Engineer: The target is a FecR protein domain-containing protein from Comamonadaceae.

Target sequence: MAAGALTPGPARAADATEAAAAAEAVAVVKRVGGSVTLHRGGSRQPLKEGDALLATDRLVTGADGMAAVVFRDGTRLTVDASSDVQLRRYAFEPKSDDYAFDLYLAKGRTIYASGKIGKLAPQSVRLDTPTATVGVRGTRLILEAD

Starting binder: MIIEPRPDYIYVKRGDVRIYIDLHYLGLGGVPITPDYVDDDEVIINFPNTDYIIRIYFKDDGEIVIE

Predicted starting complex, target first:
Amino acid sequence: MAAGALTPGPARAADATEAAAAAEAVAVVKRVGGSVTLHRGGSRQPLKEGDALLATDRLVTGADGMAAVVFRDGTRLTVDASSDVQLRRYAFEPKSDDYAFDLYLAKGRTIYASGKIGKLAPQSVRLDTPTATVGVRGTRLILEAD
Amino acid sequence: MIIEPRPDYIYVKRGDVRIYIDLHYLGLGGVPITPDYVDDDEVIINFPNTDYIIRIYFKDDGEIVIE
């Protein structure tokens, strides 16, 4: 790539990014209310219903925002208003016993309901906050952090 | 640390973190609950007439484990 040249690189980079996102999608956004921003790779965009999420995406909700998300393993996550949620690691590969659900709630409120990861490999679920790590086995809970 | 069992949920608070464990999701709601065991780093709740036990561990590194 020539330094500072954008003509061939931006289009190709965007295509590769979209293809990589589709290949590695871990969840689907089922519902969006109000203001919700998706942070991915240093960029920000409004979250929309039907969007696919990657394992390291970050969702930020405004005061009127909410997002409901369903992961490939059936895990359900609702991000309530005024919240900042970072997905850190996701794996659902039963053939190789590779399970992970690692989520960081920097602030706000989220509702977590276990899917197959939480039922089959509960030790692989971590719900972190700045002051605590919460391990969960096969249940539904609301987690709040200031 | 605060743990408050209620008919519909178990409320757990530690510092700035608040957790509501949904008992109806587990099929356990609607009955007043008193913990069977409580100390500084562990709470055990046995649900009568079921095989369910909820254990809440408060580890030294700040981890809370609910199983």

Analyst: The structures and binding effects we discuss, however plausible, are computed rather than measured.

Engineer: Should I expect the binder substitutions R18L, I21W and E67Q to leave binding intact, or change it?

Analyst: Change it, much for the worse, with no reliable pose predicted. R18 forms salt bridges with target E144 and D146, and E67 with target R137, which neutral replacements cannot keep. I21 only grazes the target, though tryptophan might crowd it. Any of these could be responsible.

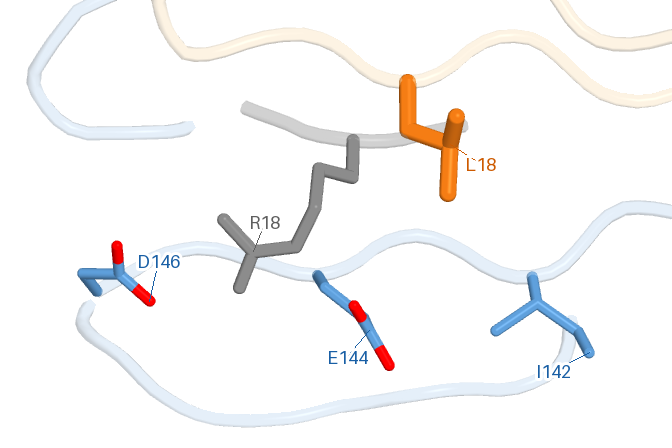
R18L laid onto the earlier pose near target I142, E144 and D146, with the old side chain gray, the new one orange and target residues blue. These views use one predicted model apiece and draw its polar contacts as dashes; the text counts only contacts that most of the models share.

Engineer: Is the Y25W, E67N variant predicted to strengthen or weaken binding?

Analyst: Neither; predicted binding stays about the same. Loop residue Y25 lies against target T139 and R140. Tryptophan keeps those contacts and adds target G138, but loses a hydrogen bond to the backbone of target S114. N67 gives up the salt bridge to target R137. The starting binder remains the parent sequence.

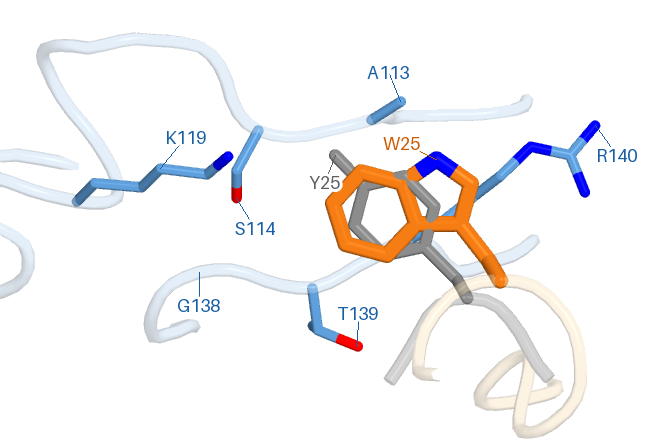
Y25W among target A113, S114, K119, G138, T139 and R140.

Engineer: What's the predicted effect of E63T with V65L?

Analyst: Positive, and both enter the parent sequence. In the binder's last strand, T63 still rests against target T133, although the salt bridge to target R126 goes. L65 settles against target G135, which valine hardly reaches. Closer packing and threonine's preference for strands may both help.

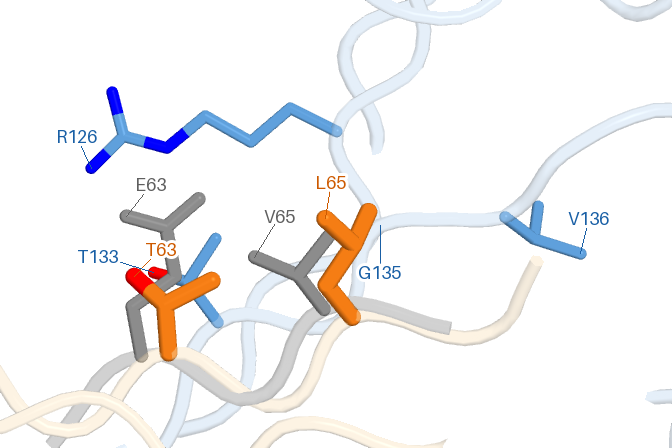
E63T and V65L beside target R126, T133, G135 and V136.

Engineer: Should I expect I3V, H24R and E67N to change binding?

Analyst: Yes, for the better in the prediction, so all three carry forward. Binder positions 3 and 24 have no lasting target contact before or after. N67 lies against target R137 without the former salt bridge, and binder V17 gains contact with target A132. These small changes don't clearly explain the improvement.

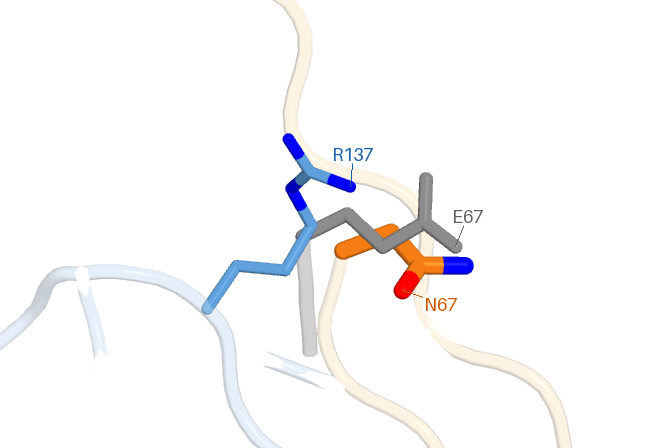
E67N beside target R137.

Engineer: Is the D16F, I21V, L26F, I64V design predicted to strengthen or weaken binding?

Analyst: Predicted to weaken it greatly, leaving no dependable pose. In the parent sequence, D16 makes backbone hydrogen bonds with target D146, and I64 with target T133 and G135. L26 touches target T139, while I21 is marginal. Bulky rings in the loops or smaller strand residues might unsettle this arrangement.

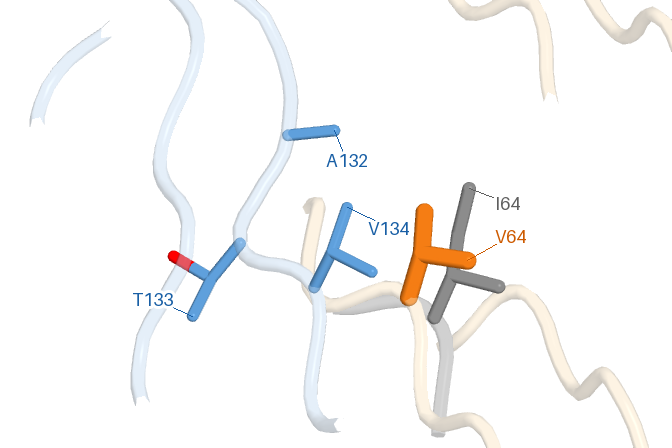
I64V near target A132, T133 and V134.

Engineer: What's the predicted effect of R18T, T63S and I66Q?

Analyst: Strongly negative. T18 keeps its backbone pairing with target E144 but loses the salt bridges. S63 leaves target T133, and Q66 loses the backbone bonds to target G135 and R137. The pose shifts, bringing binder D51 and Y52 to target R137, apparently without making up the loss.

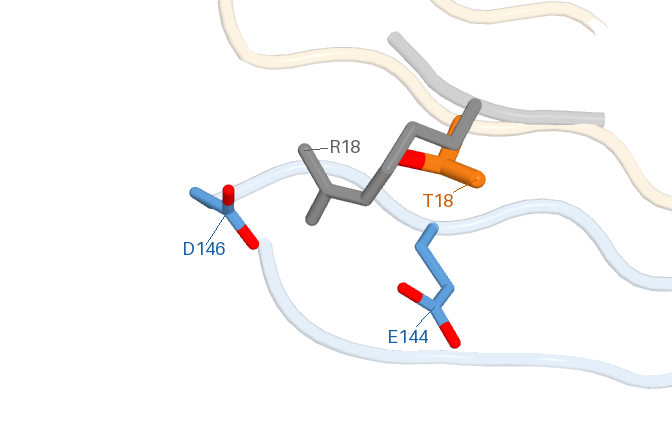
R18T beside target E144 and D146.

Engineer: Would I19R, Y20N and I64K leave binding intact, or change it?

Analyst: Change it, with a steep predicted decline and no trustworthy pose. I19 sits against target V134, L141 and L143, a hydrophobic patch that probably suits arginine poorly. Y20 pairs with and covers target I142, and asparagine offers less surface. Lysine also puts a charge into the binder's other pairing strand.

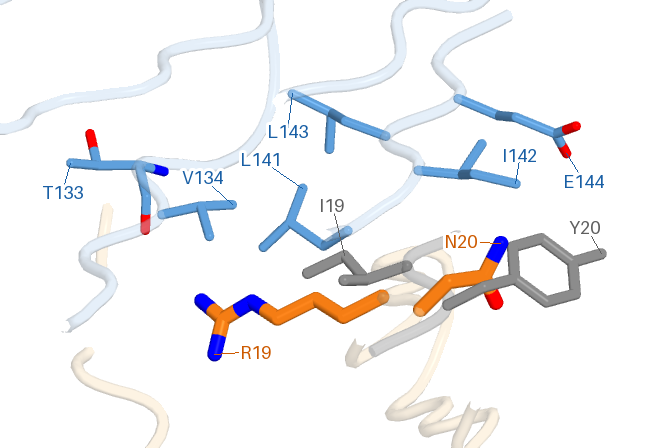
I19R and Y20N laid onto the earlier pose, near target V134, L141, I142 and L143.

Engineer: Are R18Q, I21M and Y25E predicted to strengthen or weaken binding?

Analyst: Predicted to weaken it sharply, and the binder's placement becomes uncertain. Glutamine lacks the charge that R18 presents to target E144 and D146. Glutamate removes the ring lying on target T139 and R140. I21 has little contact to lose, so methionine's part is unclear.

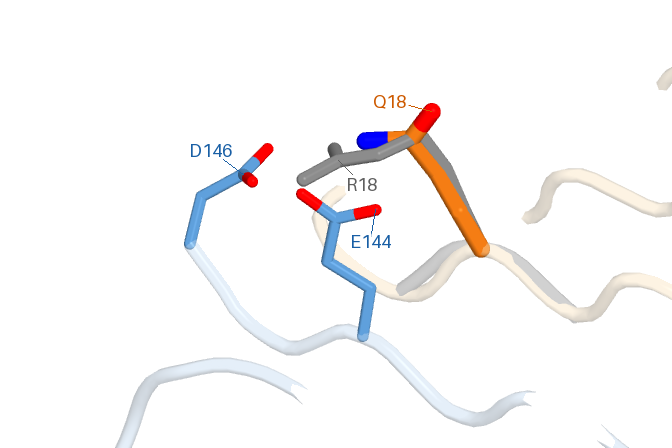
R18Q with target E144 and D146.

Engineer: What's the predicted effect of I64M, L65F and I66R?

Analyst: Neutral, so the parent sequence stays. All three positions disengage, ending their backbone pairing with target T133, G135 and R137. The pose shifts, and binder D51 and Y52 meet target R137, perhaps compensating. The R18T design shifts similarly yet fares far worse, which hints that keeping R18 matters.

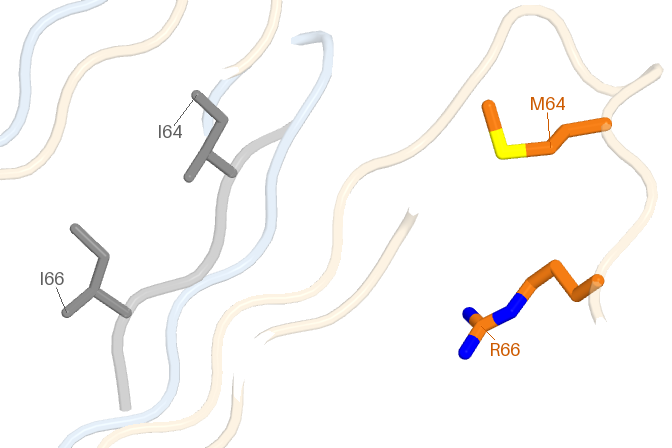
I66R and I64M, with the old binder laid onto the new pose and no target residue near enough to draw.

Engineer: Should I expect P5V with Y25W to leave binding intact, or change it?

Analyst: Leave it intact, by prediction, and neither is adopted. Binder position 5 has no regular target contact either way. W25 again adds target G138 to the contacts with T139 and R140, but the larger ring brings no evident benefit.

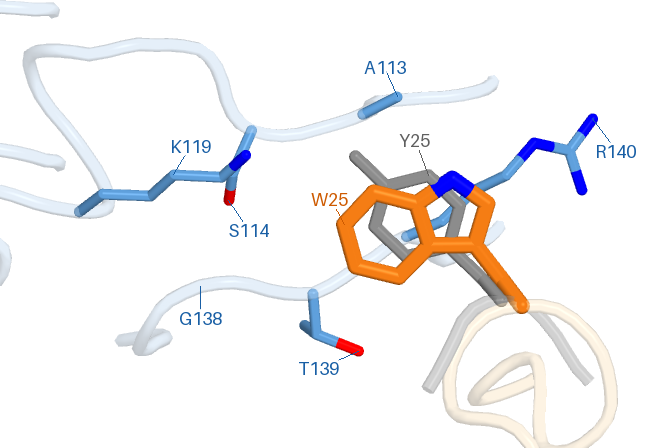
Y25W near target A113, S114, K119, G138, T139 and R140.

Engineer: Is the V17L, Y20R, D22S variant predicted to bind more strongly or more weakly?

Analyst: Far more weakly, with no convincing pose predicted. All three sit in the binder's third strand. V17 fits against target T129 and A132, Y20 against target I142, and D22 forms a salt bridge with target R140. Serine removes that charge pairing, while leucine and arginine may fit less well.

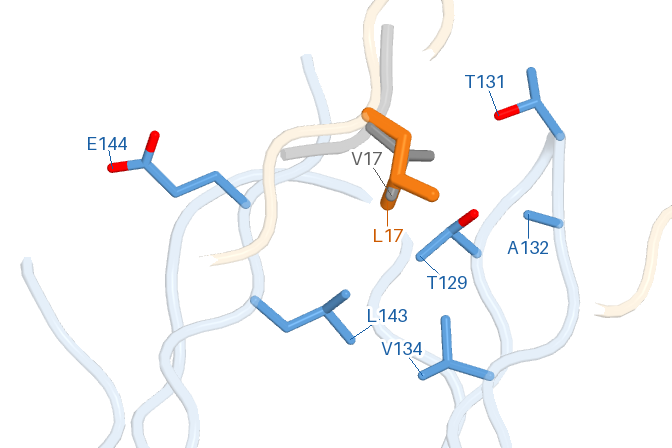
V17L among target T129, T131, A132, V134, L143 and E144.

Engineer: What's the computed effect of D16W, R18E and I64L?

Analyst: Very negative, and the binder docks differently. W16 and E18 leave target D146 and E144 for target R137, while L64 takes over the patch at target V134, L141 and L143. Repulsion between E18 and the target's acidic end could drive this rearrangement.

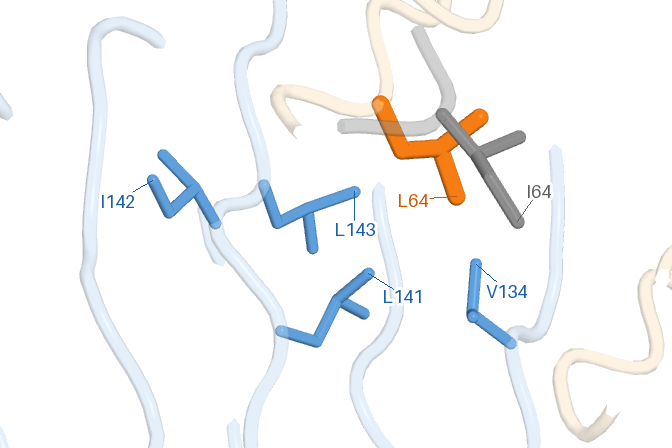
I64L with the old binder laid onto the new pose, near target V134, L141, I142 and L143.

Engineer: Should I expect M1P, Y25W, T34I and D36R to alter binding?

Analyst: Yes, predicted binding improves, and all four join the parent sequence. W25 now reaches target A113 as well as T139 and R140, and binder Y20 gains contact with target E144. The other substitutions make no persistent target contact. Since earlier designs with Y25W come out level, tryptophan can't take sole credit.

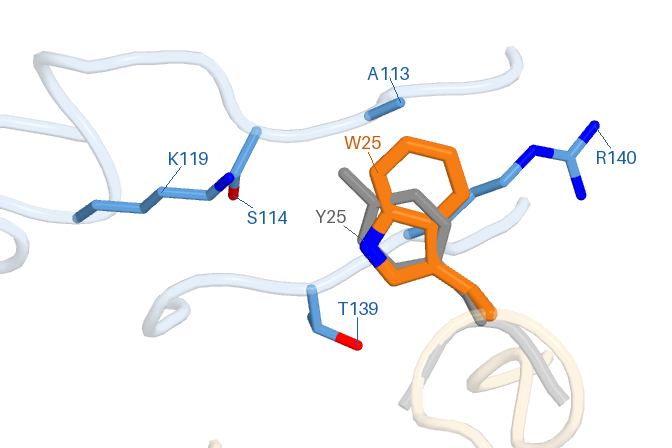
Y25W beside target A113, S114, K119, T139 and R140.

Engineer: Are R18I, I19V and Y20I predicted to strengthen or weaken binding?

Analyst: Predicted to weaken it greatly, although the backbone pairing with target I142 and E144 survives. I18 has no salt bridges, V19 no longer reaches target L143, and I20 loses contact with target E144. Pairing the strand seems insufficient without suitable side chains.

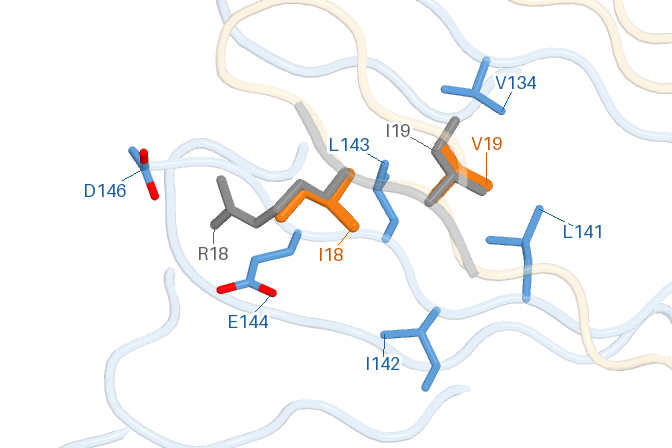
R18I and I19V with target V134, L141, I142, L143, E144 and D146.

Engineer: What's the predicted effect of D16Y, D22H and I64F?

Analyst: Heavily negative, with no settled pose. D16 sits near the like-charged target D146, so replacing it might ease repulsion. However, histidine cannot reproduce D22's salt bridge to target R140, and phenylalanine may disturb the pairing with target T133 and G135. Their effects can't be separated.

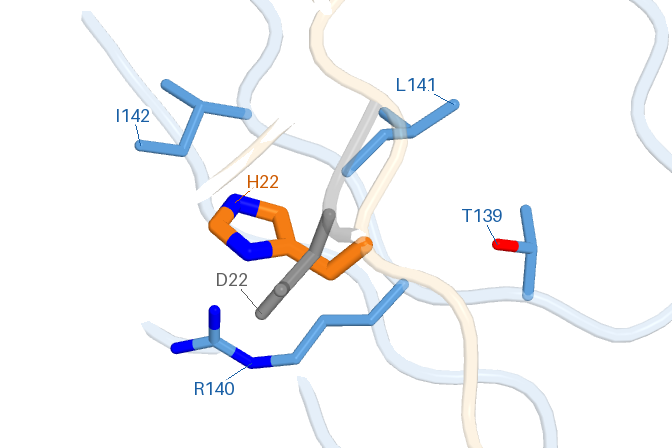
D22H laid onto the earlier pose, near target T139, R140, L141 and I142.

Engineer: Would T63S with N67E leave binding intact, or change it?

Analyst: Change it, for the worse in the prediction. Binder position 63 only brushes target T133 either way, but neighbouring G62 loses its backbone bond to that residue. E67 touches target R137 without regaining a salt bridge. Serine's weaker strand preference or the added negative charge may be the cost.

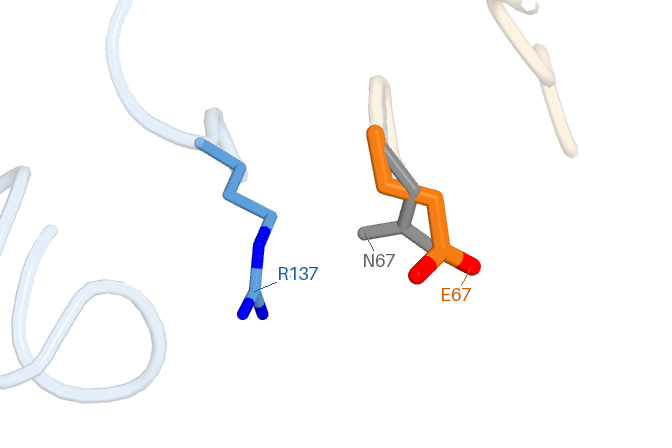
N67E beside target R137.

Engineer: Is the R18M, Y20R, L26Y, L65M design predicted to strengthen or weaken binding?

Analyst: Predicted to weaken it severely, and no reliable placement emerges. M18 cannot form salt bridges with target E144 and D146, and R20 removes the ring over target I142. Those losses seem likelier causes than replacing L26, which skims target G138 and T139, or L65, which rests on target G135.

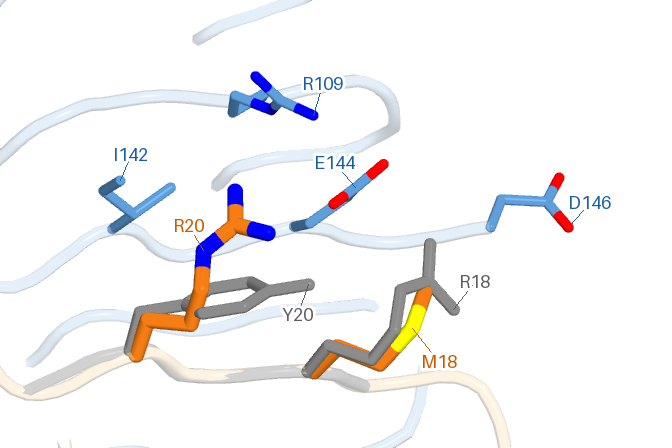
Y20R and R18M near target R109, I142, E144 and D146.

Engineer: What's the modelled effect of R18Q, Y20V and D22E?

Analyst: Strongly negative. The backbone bonds hold, but Q18 loses the salt bridges, and neither it nor V20 lies against target E144. E22 keeps the salt bridge to target R140 without aspartate's close packing, so side-chain length may matter alongside charge.

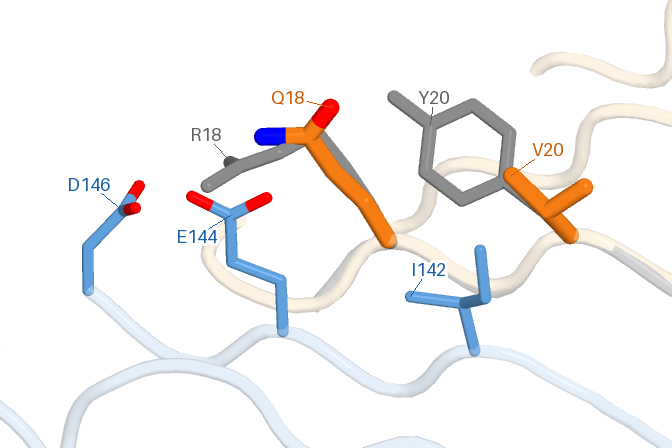
R18Q and Y20V beside target I142, E144 and D146.

Engineer: Should I expect D41S, E42L and Y52R to leave binding intact, or change it?

Analyst: Change it, for the better in the prediction, and all three are kept. None holds a target contact before or after, and binder G62 loses its backbone bond to target T133, so the contacts don't explain the gain. A less negative overall charge is one possibility.

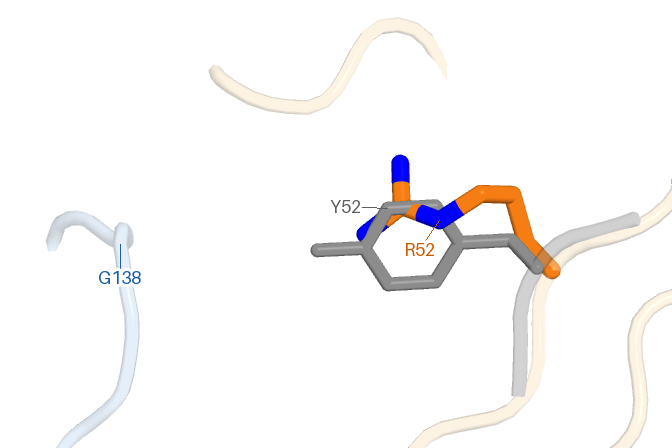
Y52R near target G138.

Engineer: Which design comes out best overall?

Analyst: That one, with a confidently modelled interface and far better predicted binding than the start: PIVEPRPDYIYVKRGDVRIYIDLRWLGLGGVPIIPRYVDDSLVIINFPNTDRIIRIYFKDDGTILIN

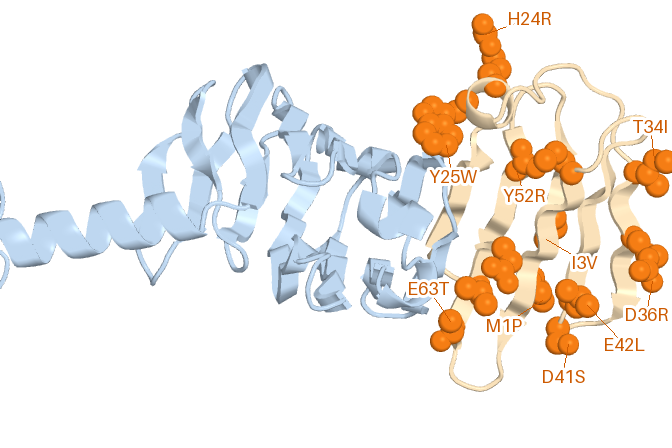
The whole final complex, with the target pale blue, the binder pale orange and side chains that differ from the start as orange spheres.

Engineer: What does this target want from a binder?

Analyst: The predictions favor backbone pairing along two target strands. Against target R140 to E144, they favor arginine at binder position 18 for target E144 and D146, a hydrophobic I19 for target V134 and L141, an aromatic Y20 over target I142, and a short acidic D22 for target R140. Binder V17 and an aromatic residue at 25 pack on either side.

Against target T133 to R137, binder I64 and I66 supply the backbone bonds, accompanied by uncharged T63, L65 and N67. This strand appears more tolerant of change. Every improved design also sheds an acidic residue, though always alongside other substitutions, so these preferences remain inferences. The predictions argue against removing the charges at binder 18 and 22, or shrinking or charging 19 and 20: every design altering any of those positions fares far worse.